A proline set between two cysteines marks the site on this target, a Rieske domain-containing protein from Gemmatimonadota. A 69-residue minibinder was modelled against it and mutated, each design being compared with the best so far, called the reference. All structures and outcomes here are model-based predictions, untested by experiment.

Target sequence: MDRRRFVELTAGSLATAALPACASLVATPVRPVGGVVRLVVRNHPQLEQAGGFLRIRPAGEATPLYVLALEGGAYAVVSPICTHLQCTVNVEGTRMVCPCHGSTYDREGRVLRGPAMQPLRRYPARVTAEGELVIELGGGS

Starting binder: GKVLYRVEFAMLTPDNPDELVTRYALVERVGDDRYNVYLFDENGKPEPPMEDRTWESVQNLYRLERLDV

Structure prediction before any mutation:
Amino acid sequence: MDRRRFVELTAGSLATAALPACASLVATPVRPVGGVVRLVVRNHPQLEQAGGFLRIRPAGEATPLYVLALEGGAYAVVSPICTHLQCTVNVEGTRMVCPCHGSTYDREGRVLRGPAMQPLRRYPARVTAEGELVIELGGGS
Amino acid sequence: GKVLYRVEFAMLTPDNPDELVTRYALVERVGDDRYNVYLFDENGKPEPPMEDRTWESVQNLYRLERLDV
């Protein structure tokens, strides 16, 4: 692909840059210590917005995780791997939707619409008084 | 009728957990801002359709390139 064609595709991508679903697959690398990931919430503005979320990739893990802001300053941490046939779900407003067959989940990973019949895997997470989100990766898995 | 697209989306595979996959899809308008998406697998076999999507939902799920046929 030559430089002109690349620029044309980039310009087209720039026209849709505000909402590019597939271009948002890049995850923030994080380093677990003893099977635990710690995020300083203030350092991640996506987590301070209503309806916000952050993709993370813990070192040593095969899959990214989604960290989703909930009402009241709480967070859910889920695997984005669709429980039907393992496509990666996309965040779509208050829901997550699988691109393969349209399985739909709420922001806590509960099934709203099949064909998936099981919730997304959820990881224990809590926010400390100091504003850290502490995520347990379920050691030994 | 149906419009042919090349689509990209993320799919975790055992061999490539960060792979963006490329597939073909037919998109059919079935109402006012209502679309059915007929995705084809890597072998060209049709999958069950995703029905009754808005265009915004389609654009959120996929990076799309319309193909001339």
């Amino acid at each position: 692909m030559d430089r002109r064609r690349f620029v044309e595709l980039t310009a087209g991508s720039l026209a849709t840059a505000a909402l590019p679903a597939c271009a948002s697959l890049v995850a923030t690398p994080v380093r677990p210590v003893g099977g635990v990931v710690r995020l300083v919430v203030r350092n991640h503005p996506q987590l301070e917005q209503a309806g916000g979320f952050l993709r993370i990739r813990p070192a040593g893990e095969a899959t990214p995780l989604y960290v989703l802001a909930l009402e009241g300053g709480a967070y859910a941490v889920v695997s984005p791997i669709c429980t039907h046939l393992q496509c990666t779900v996309n965040v779509e407003g208050t829901r997550m939707v699988c691109p393969c067959h349209g399985s739909t989940y709420d922001r806590e990973g509960r099934v709203l619409r099949g064909p998936a019949m099981q919730p997304l895997r959820r990881y224990p997470a809590r926010v400390t008084a100091e504003g850290e989100l502490v995520i347990e990766l379920g050691g030994g898995s | 009728g149906k419009v042919l697209y090349r689509v990209e989306f993320a799919m975790l595979t055992p061999d490539n957990p960060d792979e963006l996959v490329t597939r073909y899809a037919l998109v059919e308008r079935v109402g006012d801002d209502r679309y059915n998406v007929y995705l084809f697998d890597e072998n060209g076999k049709p999958e069950p359709p995703m029905e009754d999507r808005t265009w915004e939902s389609v654009q959120n799920l996929y990076r799309l390139e319309r193909l001339d046929v």

That proline, the target's Pro99, was initially contacted by the binder's Phe9, Met50, Leu61 and Tyr62. Below, mutated residues belong to the binder and their contact partners to the target.

## Design 1: positions 51 and 63

Carrying Glu51Gln/Arg63Phe, the binder was predicted to bind less readily. Glu51 had grazed the target's Arg113, and Arg63, on the fifth strand, had rested against Cys22. Both charges were removed, but the variant could not be placed reliably, leaving the cause open.

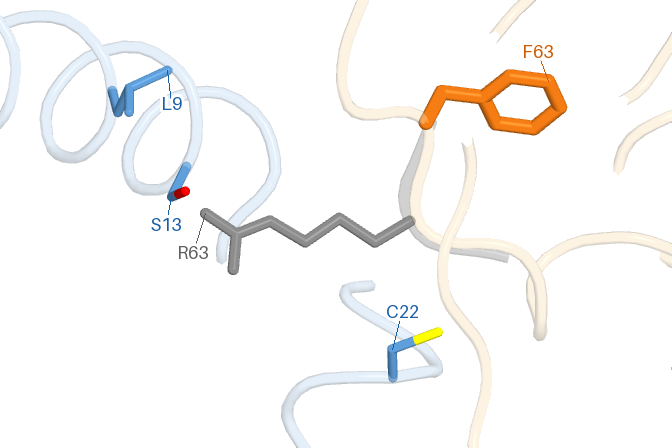
Arg63Phe overlaid on the earlier pose near target Leu9, Ser13 and Cys22, with the old side chain gray, the new one orange and target residues blue. These views use one predicted model apiece and draw its polar contacts as dashes; only those that persist from model to model count as bonds in the text.

## Design 2: position 63

With Arg63Ile alone, the target was expected to be held more weakly. No dependable pose emerged. Since both hydrophobic replacements appeared in poorer designs, the position beside Cys22 may prefer a long, flexible, polar side chain.

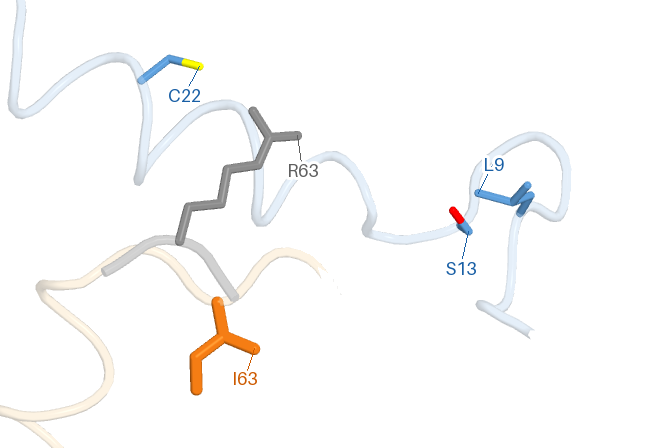
Arg63Ile near target Leu9, Ser13 and Cys22.

## Design 3: positions 10 and 11

Relative to the reference, Ala10Tyr/Met11Ala was predicted to bind about equally well. Ala10, on the first strand, had touched Leu25 and made a backbone hydrogen bond with Thr88, while Met11 had met Cys87. With the new pose uncertain, tolerance could not be distinguished from offsetting effects. The starting binder remained the reference.

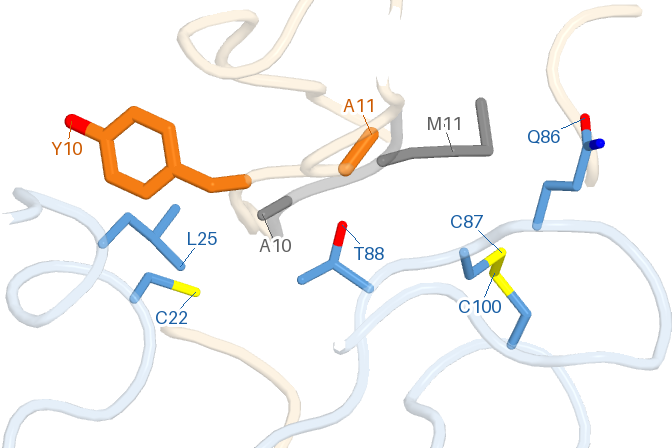
Ala10Tyr/Met11Ala overlaid on the earlier pose near target Leu25, Cys87 and Thr88.

## Design 4: positions 9 and 50

Phe9Leu/Met50Arg appeared detrimental to predicted binding. Phe9 had covered Pro99 and Cys100, and Met50, on the fourth strand, had lain along Pro99 through Gly102. A charge on this largely nonpolar patch may have been costly, though no trustworthy pose was obtained and Leu9 could also have been responsible.

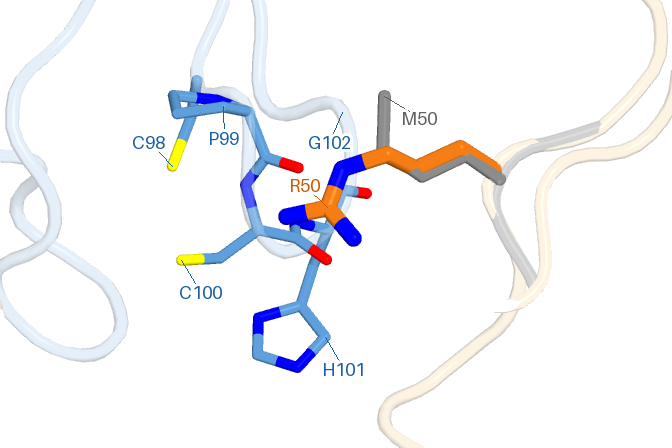
Met50Arg overlaid on the earlier pose beside target Cys98 through Gly102.

## Design 5: positions 9 and 12

Given Phe9His/Leu12Asp, the modelled binder bound far more readily, and this became the reference. In the loop after the first strand, Leu12 had leaned on Thr63 and Ile81. Asp12 instead formed a salt bridge with Arg55, lay against Pro64 and Thr88, and hydrogen-bonded to Thr88 through both side chain and backbone. His9 kept Pro99 but released Cys100. Elsewhere, binder Pro14 reached Ala62, while Glu47 stopped packing against His101.

A carboxylate suits a spot offering an arginine and a threonine hydroxyl, so this network plausibly contributed, although neither mutation was tried alone.

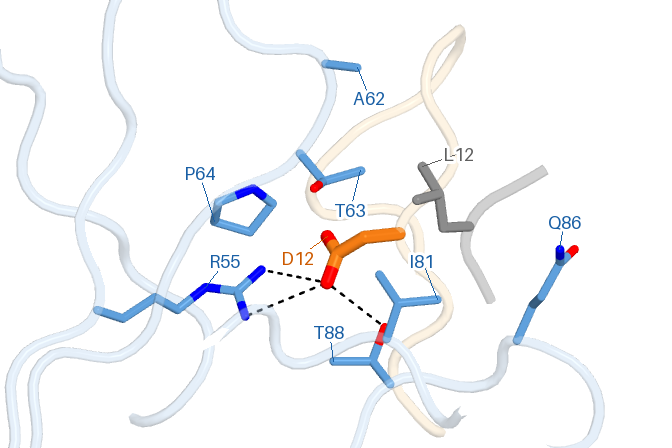
Leu12Asp among target Arg55, Thr63, Pro64, Ile81 and Thr88.

## Design 6: positions 14 and 60

Were Pro14Glu/Asn60His adopted, the predicted hold on the target would be much weaker. Glu14 still touched Ala62. On the helix, His60 kept the hydrogen bond to the Val91 backbone and met Glu92, but lost the backbone bond that Asn60 had made to Asn90. New contacts from binder Glu47 to His101 and Glu51 to Arg113 did not compensate.

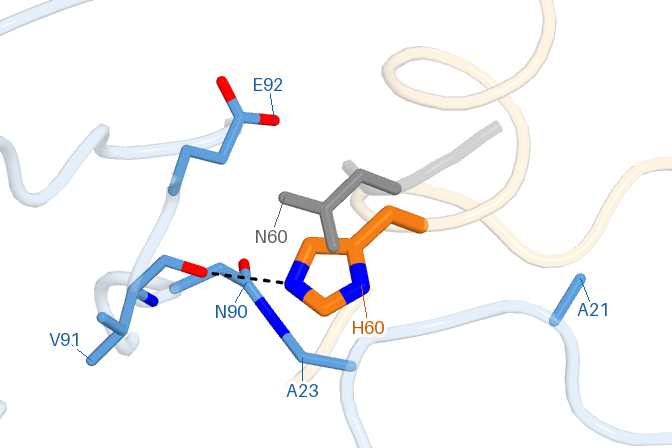
Asn60His near target Asn90, Val91 and Glu92.

## Design 7: position 14

Compared with the reference, Pro14Asp probably bound worse, according to the prediction. The Ala62 contact survived and binder Glu47 again packed against His101, so the contacts did not explain the decline. Proline may have stiffened the loop carrying Asp12, which neither acidic replacement could do as well.

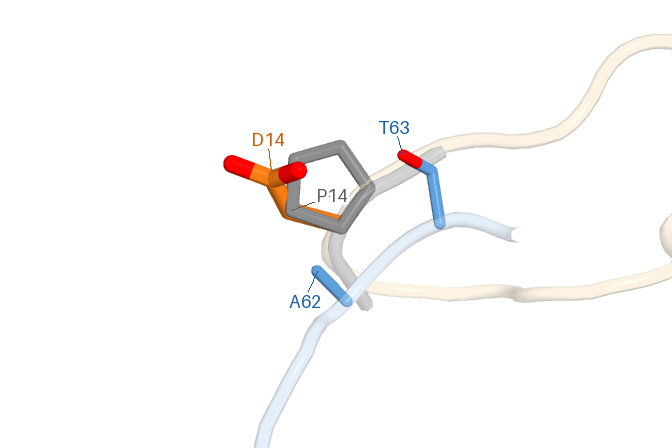
Pro14Asp beside target Ala62 and Thr63.

## Design 8: positions 23 and 62

Arg23Tyr/Tyr62Ile appeared highly detrimental to computed binding. Arg23 had only brushed Cys100, whereas Tyr62, just beyond the helix, had both lain against Pro99 and hydrogen-bonded to its backbone. Isoleucine has no polar group for such a bond, a possible cause, though the variant's placement was unresolved.

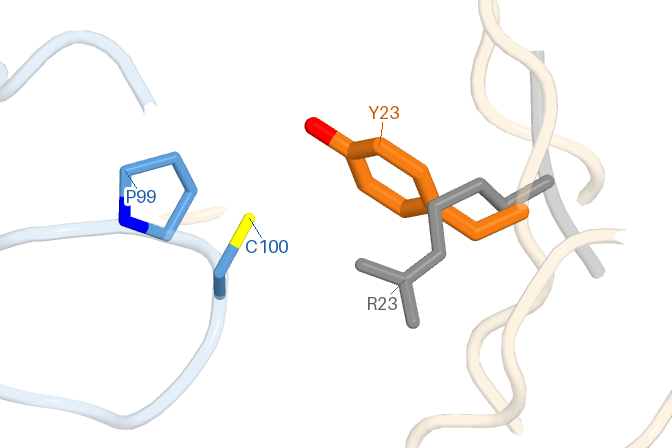
Arg23Tyr overlaid on the earlier pose near target Pro99 and Cys100.

## Design 9: positions 61 and 68

Bearing Leu61Ala/Asp68Tyr, the binder was expected to bind far less readily. Leu61 had extended from the helix to Asn90, Val97 and Pro99, while Asp68 had no lasting partner. No reliable pose resulted, but shrinking leucine to a methyl group would presumably leave that surface uncovered.

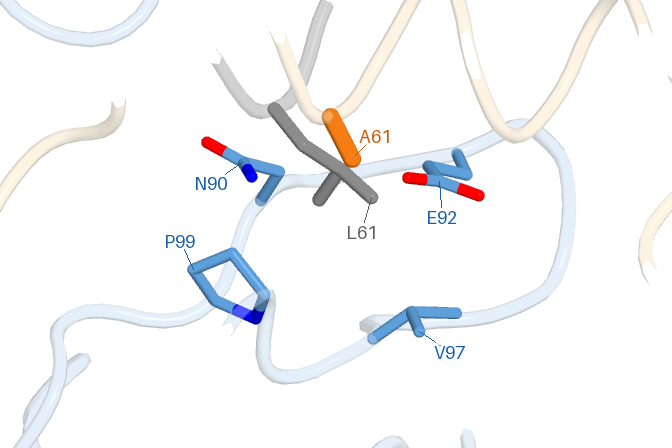
Leu61Ala facing target Asn90, Val97 and Pro99.

## Design 10: position 62

With Tyr62His, the target was predicted to be held much more weakly. The complex could not be modelled with confidence, but this lone mutation showed that tyrosine mattered. Histidine is also aromatic and polar, yet probably too short to reproduce both the packing and the hydrogen bond at Pro99.

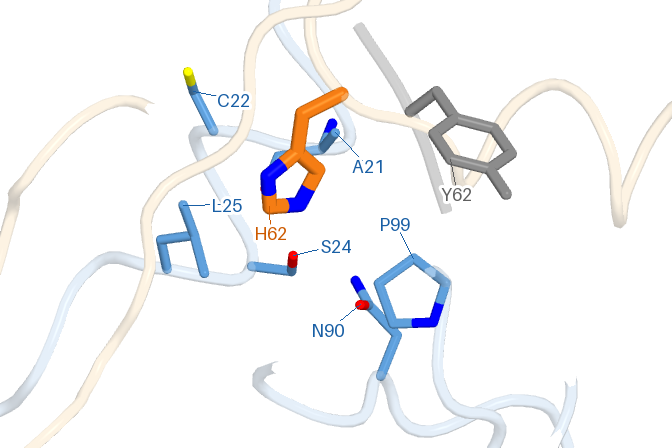
Tyr62His overlaid on the earlier pose near target Leu25, Asn90 and Pro99.

## Design 11: position 57

Against the reference, Ser57Asp was computed to bind far worse. Ser57, on the helix, had hydrogen-bonded to Glu92. Although no firm pose was found, replacing a hydroxyl donor with a carboxylate would be expected to turn that attraction into repulsion.

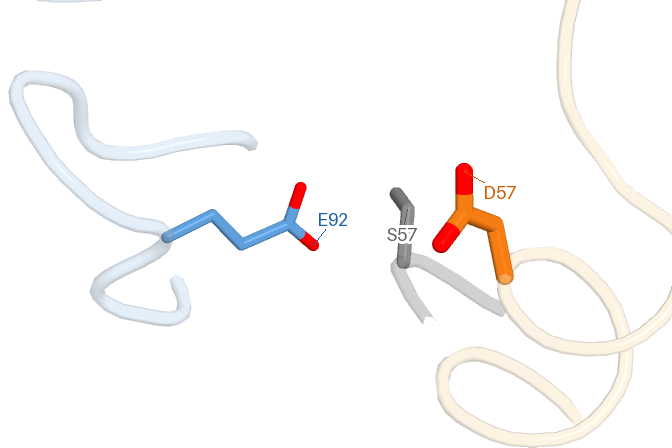
Ser57Asp opposite target Glu92.

## Design 12: positions 12 and 61

Asp12Leu/Leu61Thr appeared very damaging to predicted binding. Leucine could not supply the salt bridge to Arg55 or the side-chain bond to Thr88, and threonine offered less nonpolar surface to Val97 and Pro99. Either could have mattered, and the pose was too uncertain to say more.

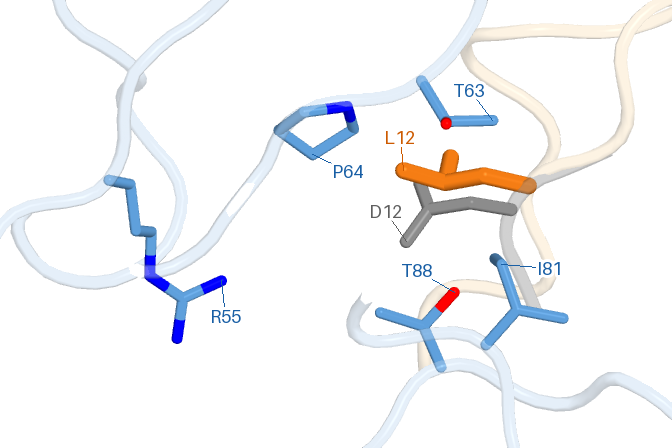
Asp12Leu near target Arg55, Pro64 and Thr88.

## Design 13: positions 12 and 65

After Asp12Asn/Glu65Leu, the modelled binder bound less readily. Asn12 retained a hydrogen bond to Thr88 and touched Ile81, but lost the Arg55 salt bridge, the Pro64 contact and the backbone bond to Thr88. The pose shifted, and binder Pro14 left Ala62. Position 65 had no persistent partner before or after, suggesting, without proving, that the charge at 12 mattered.

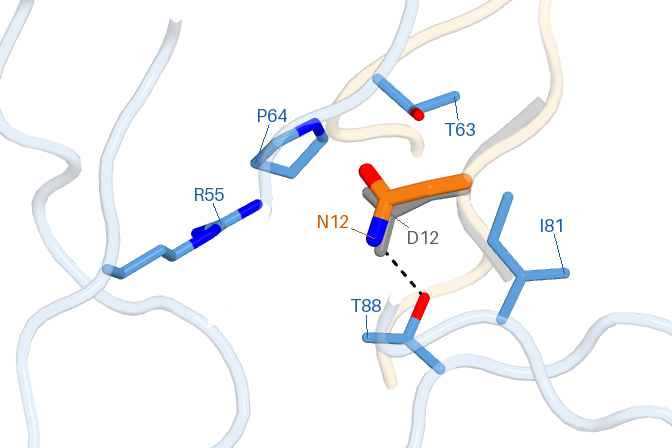
Asp12Asn among target Arg55, Ile81 and Thr88.

## Design 14: positions 20 and 62

Were Leu20Tyr/Tyr62Arg adopted, the expected grip on the target would be far weaker. Leu20, on the second strand, had nestled against Leu25. The variant had no well-defined pose, but the result again suggested that Pro99 was best met by tyrosine, though added bulk at 20 may also have hurt.

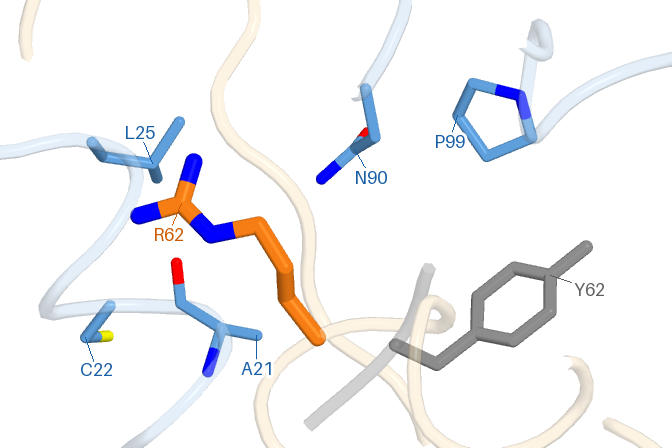
Tyr62Arg overlaid on the earlier pose near target Leu25, Asn90 and Pro99.

## Design 15: position 10

Relative to the reference, Ala10Leu was predicted to bind better, and it was carried forward. Like alanine, leucine touched Leu25 and Thr88, although the backbone hydrogen bond with Thr88 disappeared. The larger side chain probably buried more of the same surface, enough to outweigh that loss.

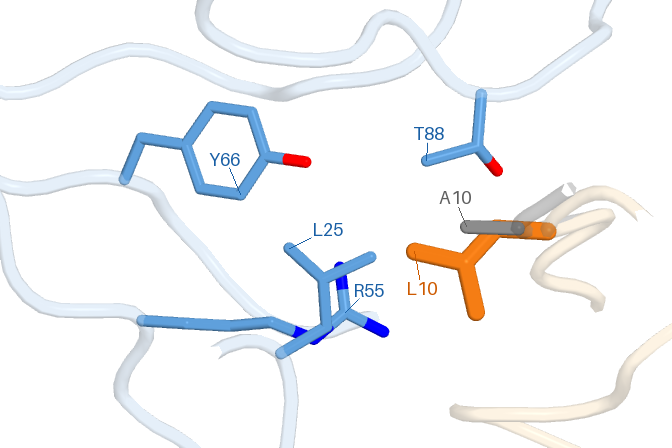
Ala10Leu beside target Leu25, Tyr66 and Thr88.

## Design 16: positions 23 and 61

Arg23Gly/Leu61Gln appeared strongly unfavorable for modelled binding. No convincing pose was produced. Glutamine would bring a polar amide to Val97 and Pro99 in place of leucine's hydrocarbon, while glycine might have destabilized the second strand, where Arg23 had scarcely reached Cys100.

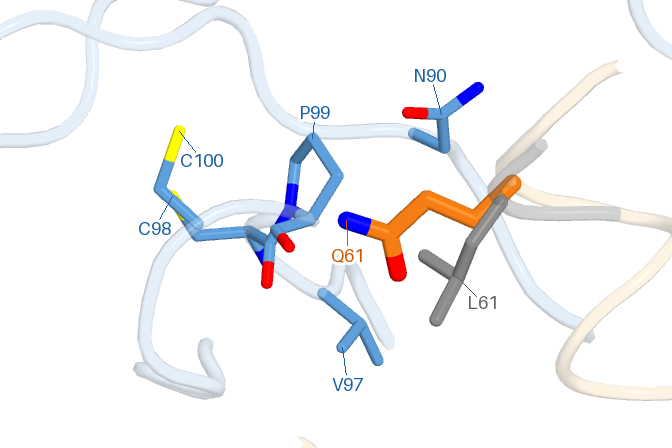
Leu61Gln overlaid on the earlier pose near target Asn90, Val97 and Pro99.

## Design 17: positions 59 and 60

Carrying Gln59Asn/Asn60His, the binder was predicted to bind much less readily. Gln59 had merely skimmed Ala21, whereas Asn60 had hydrogen-bonded to Asn90 and Val91. The new arrangement was uncertain, but a second large decline involving His60 suggested that the smaller amide fitted this target strand better.

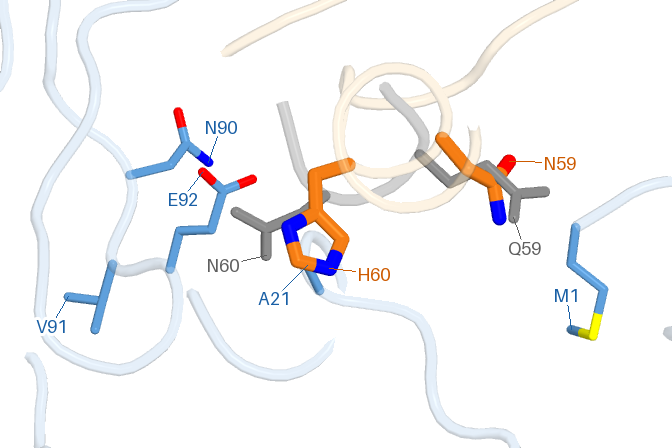
Gln59Asn/Asn60His overlaid on the earlier pose near target Ala21, Asn90 and Val91.

## Design 18: positions 10 and 50

With Leu10Met/Met50Val, the target was expected to be held more tightly, and this became the reference. Met10 kept Leu25 and Thr88 and also reached Cys22 and Asn90, as a longer, unbranched chain might. Val50 gave up Pro99 but stayed against His101 and Gly102. Nearby, binder Glu47 packed against His101, Glu51 formed a salt bridge with Arg113, and Arg53 met Val97. Either mutation, or both, could have produced the gain.

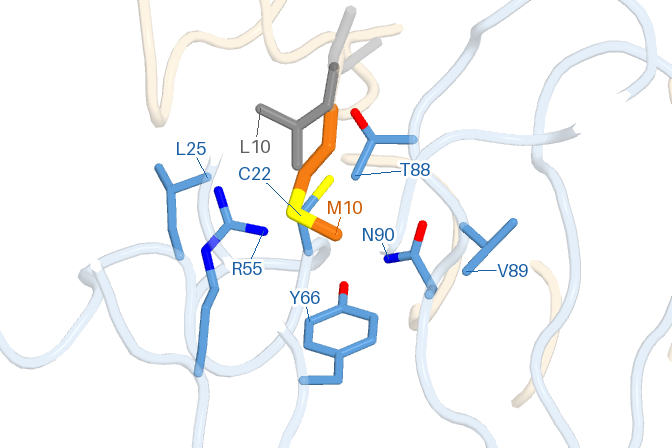
Leu10Met among target Cys22, Leu25, Thr88 and Asn90.

## Design 19: positions 8 and 61

Compared with the reference, Glu8Arg/Leu61Ile was predicted to bind far worse. Arg8 lost the faint contact of Glu8 with Cys22. Ile61 kept Val97 and Pro99 but not Asn90; binder Asn60 also lost its hydrogen bonds to Asn90 and Val91, and Arg53 left Val97. Branching close to the backbone may have unseated the helix, although the charge reversal at 8 could have contributed.

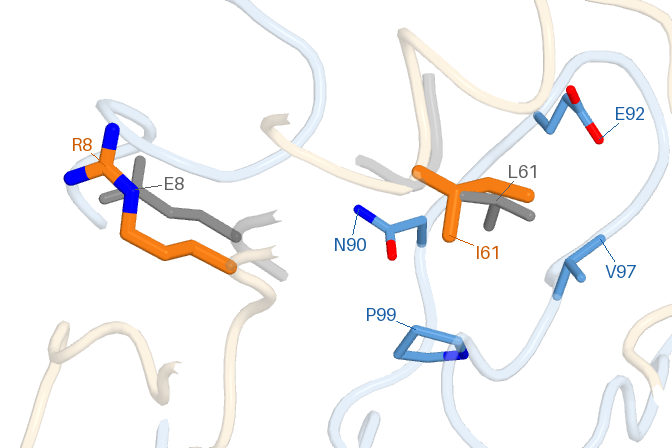
Glu8Arg/Leu61Ile, with target Asn90, Glu92, Val97 and Pro99.

## What the target asked of a binder

Design 18 was the best overall. It differed from the start by Phe9His/Ala10Met/Leu12Asp/Met50Val and was predicted to bind far better, with a confidently modelled interface.

Final binder: GKVLYRVEHMMDTPDNPDELVTRYALVERVGDDRYNVYLFDENGKPEPPVEDRTWESVQNLYRLERLDV

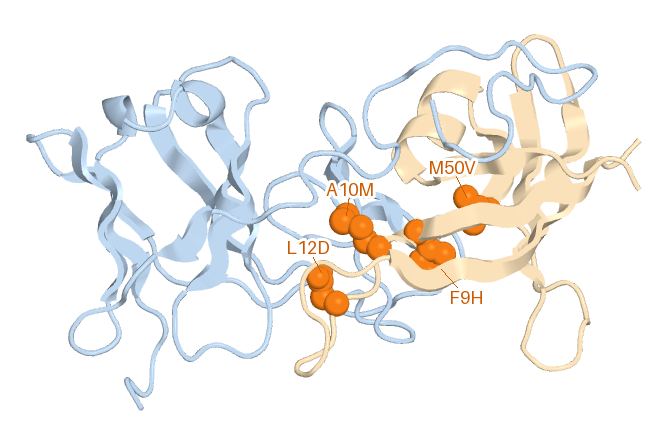
The final complex, with the target pale blue, the binder pale orange and the side chains that differ from the start as orange spheres.

The predictions favored two anchoring regions. In the first, the binder offered a sizeable aliphatic side chain at 10 to the target's Leu25 and Thr88, and aspartate at 12 to Arg55 and Thr88, with proline retained at 14. In the second, binder Tyr62 and Leu61 covered the target's Pro99, supported by Asn60 hydrogen-bonding to Asn90 and Val91 and by the small donor Ser57 facing Glu92. Binder His9 and Val50 were accommodated along the target's Pro99 to Gly102 stretch.

Single mutations argued against acids at 14 or 57, histidine at 62 and isoleucine at 63. Paired mutations argued, less decisively, against neutralizing Asp12, placing arginine at 50 or histidine at 60, and exchanging Leu61 for a smaller, more polar or β-branched residue.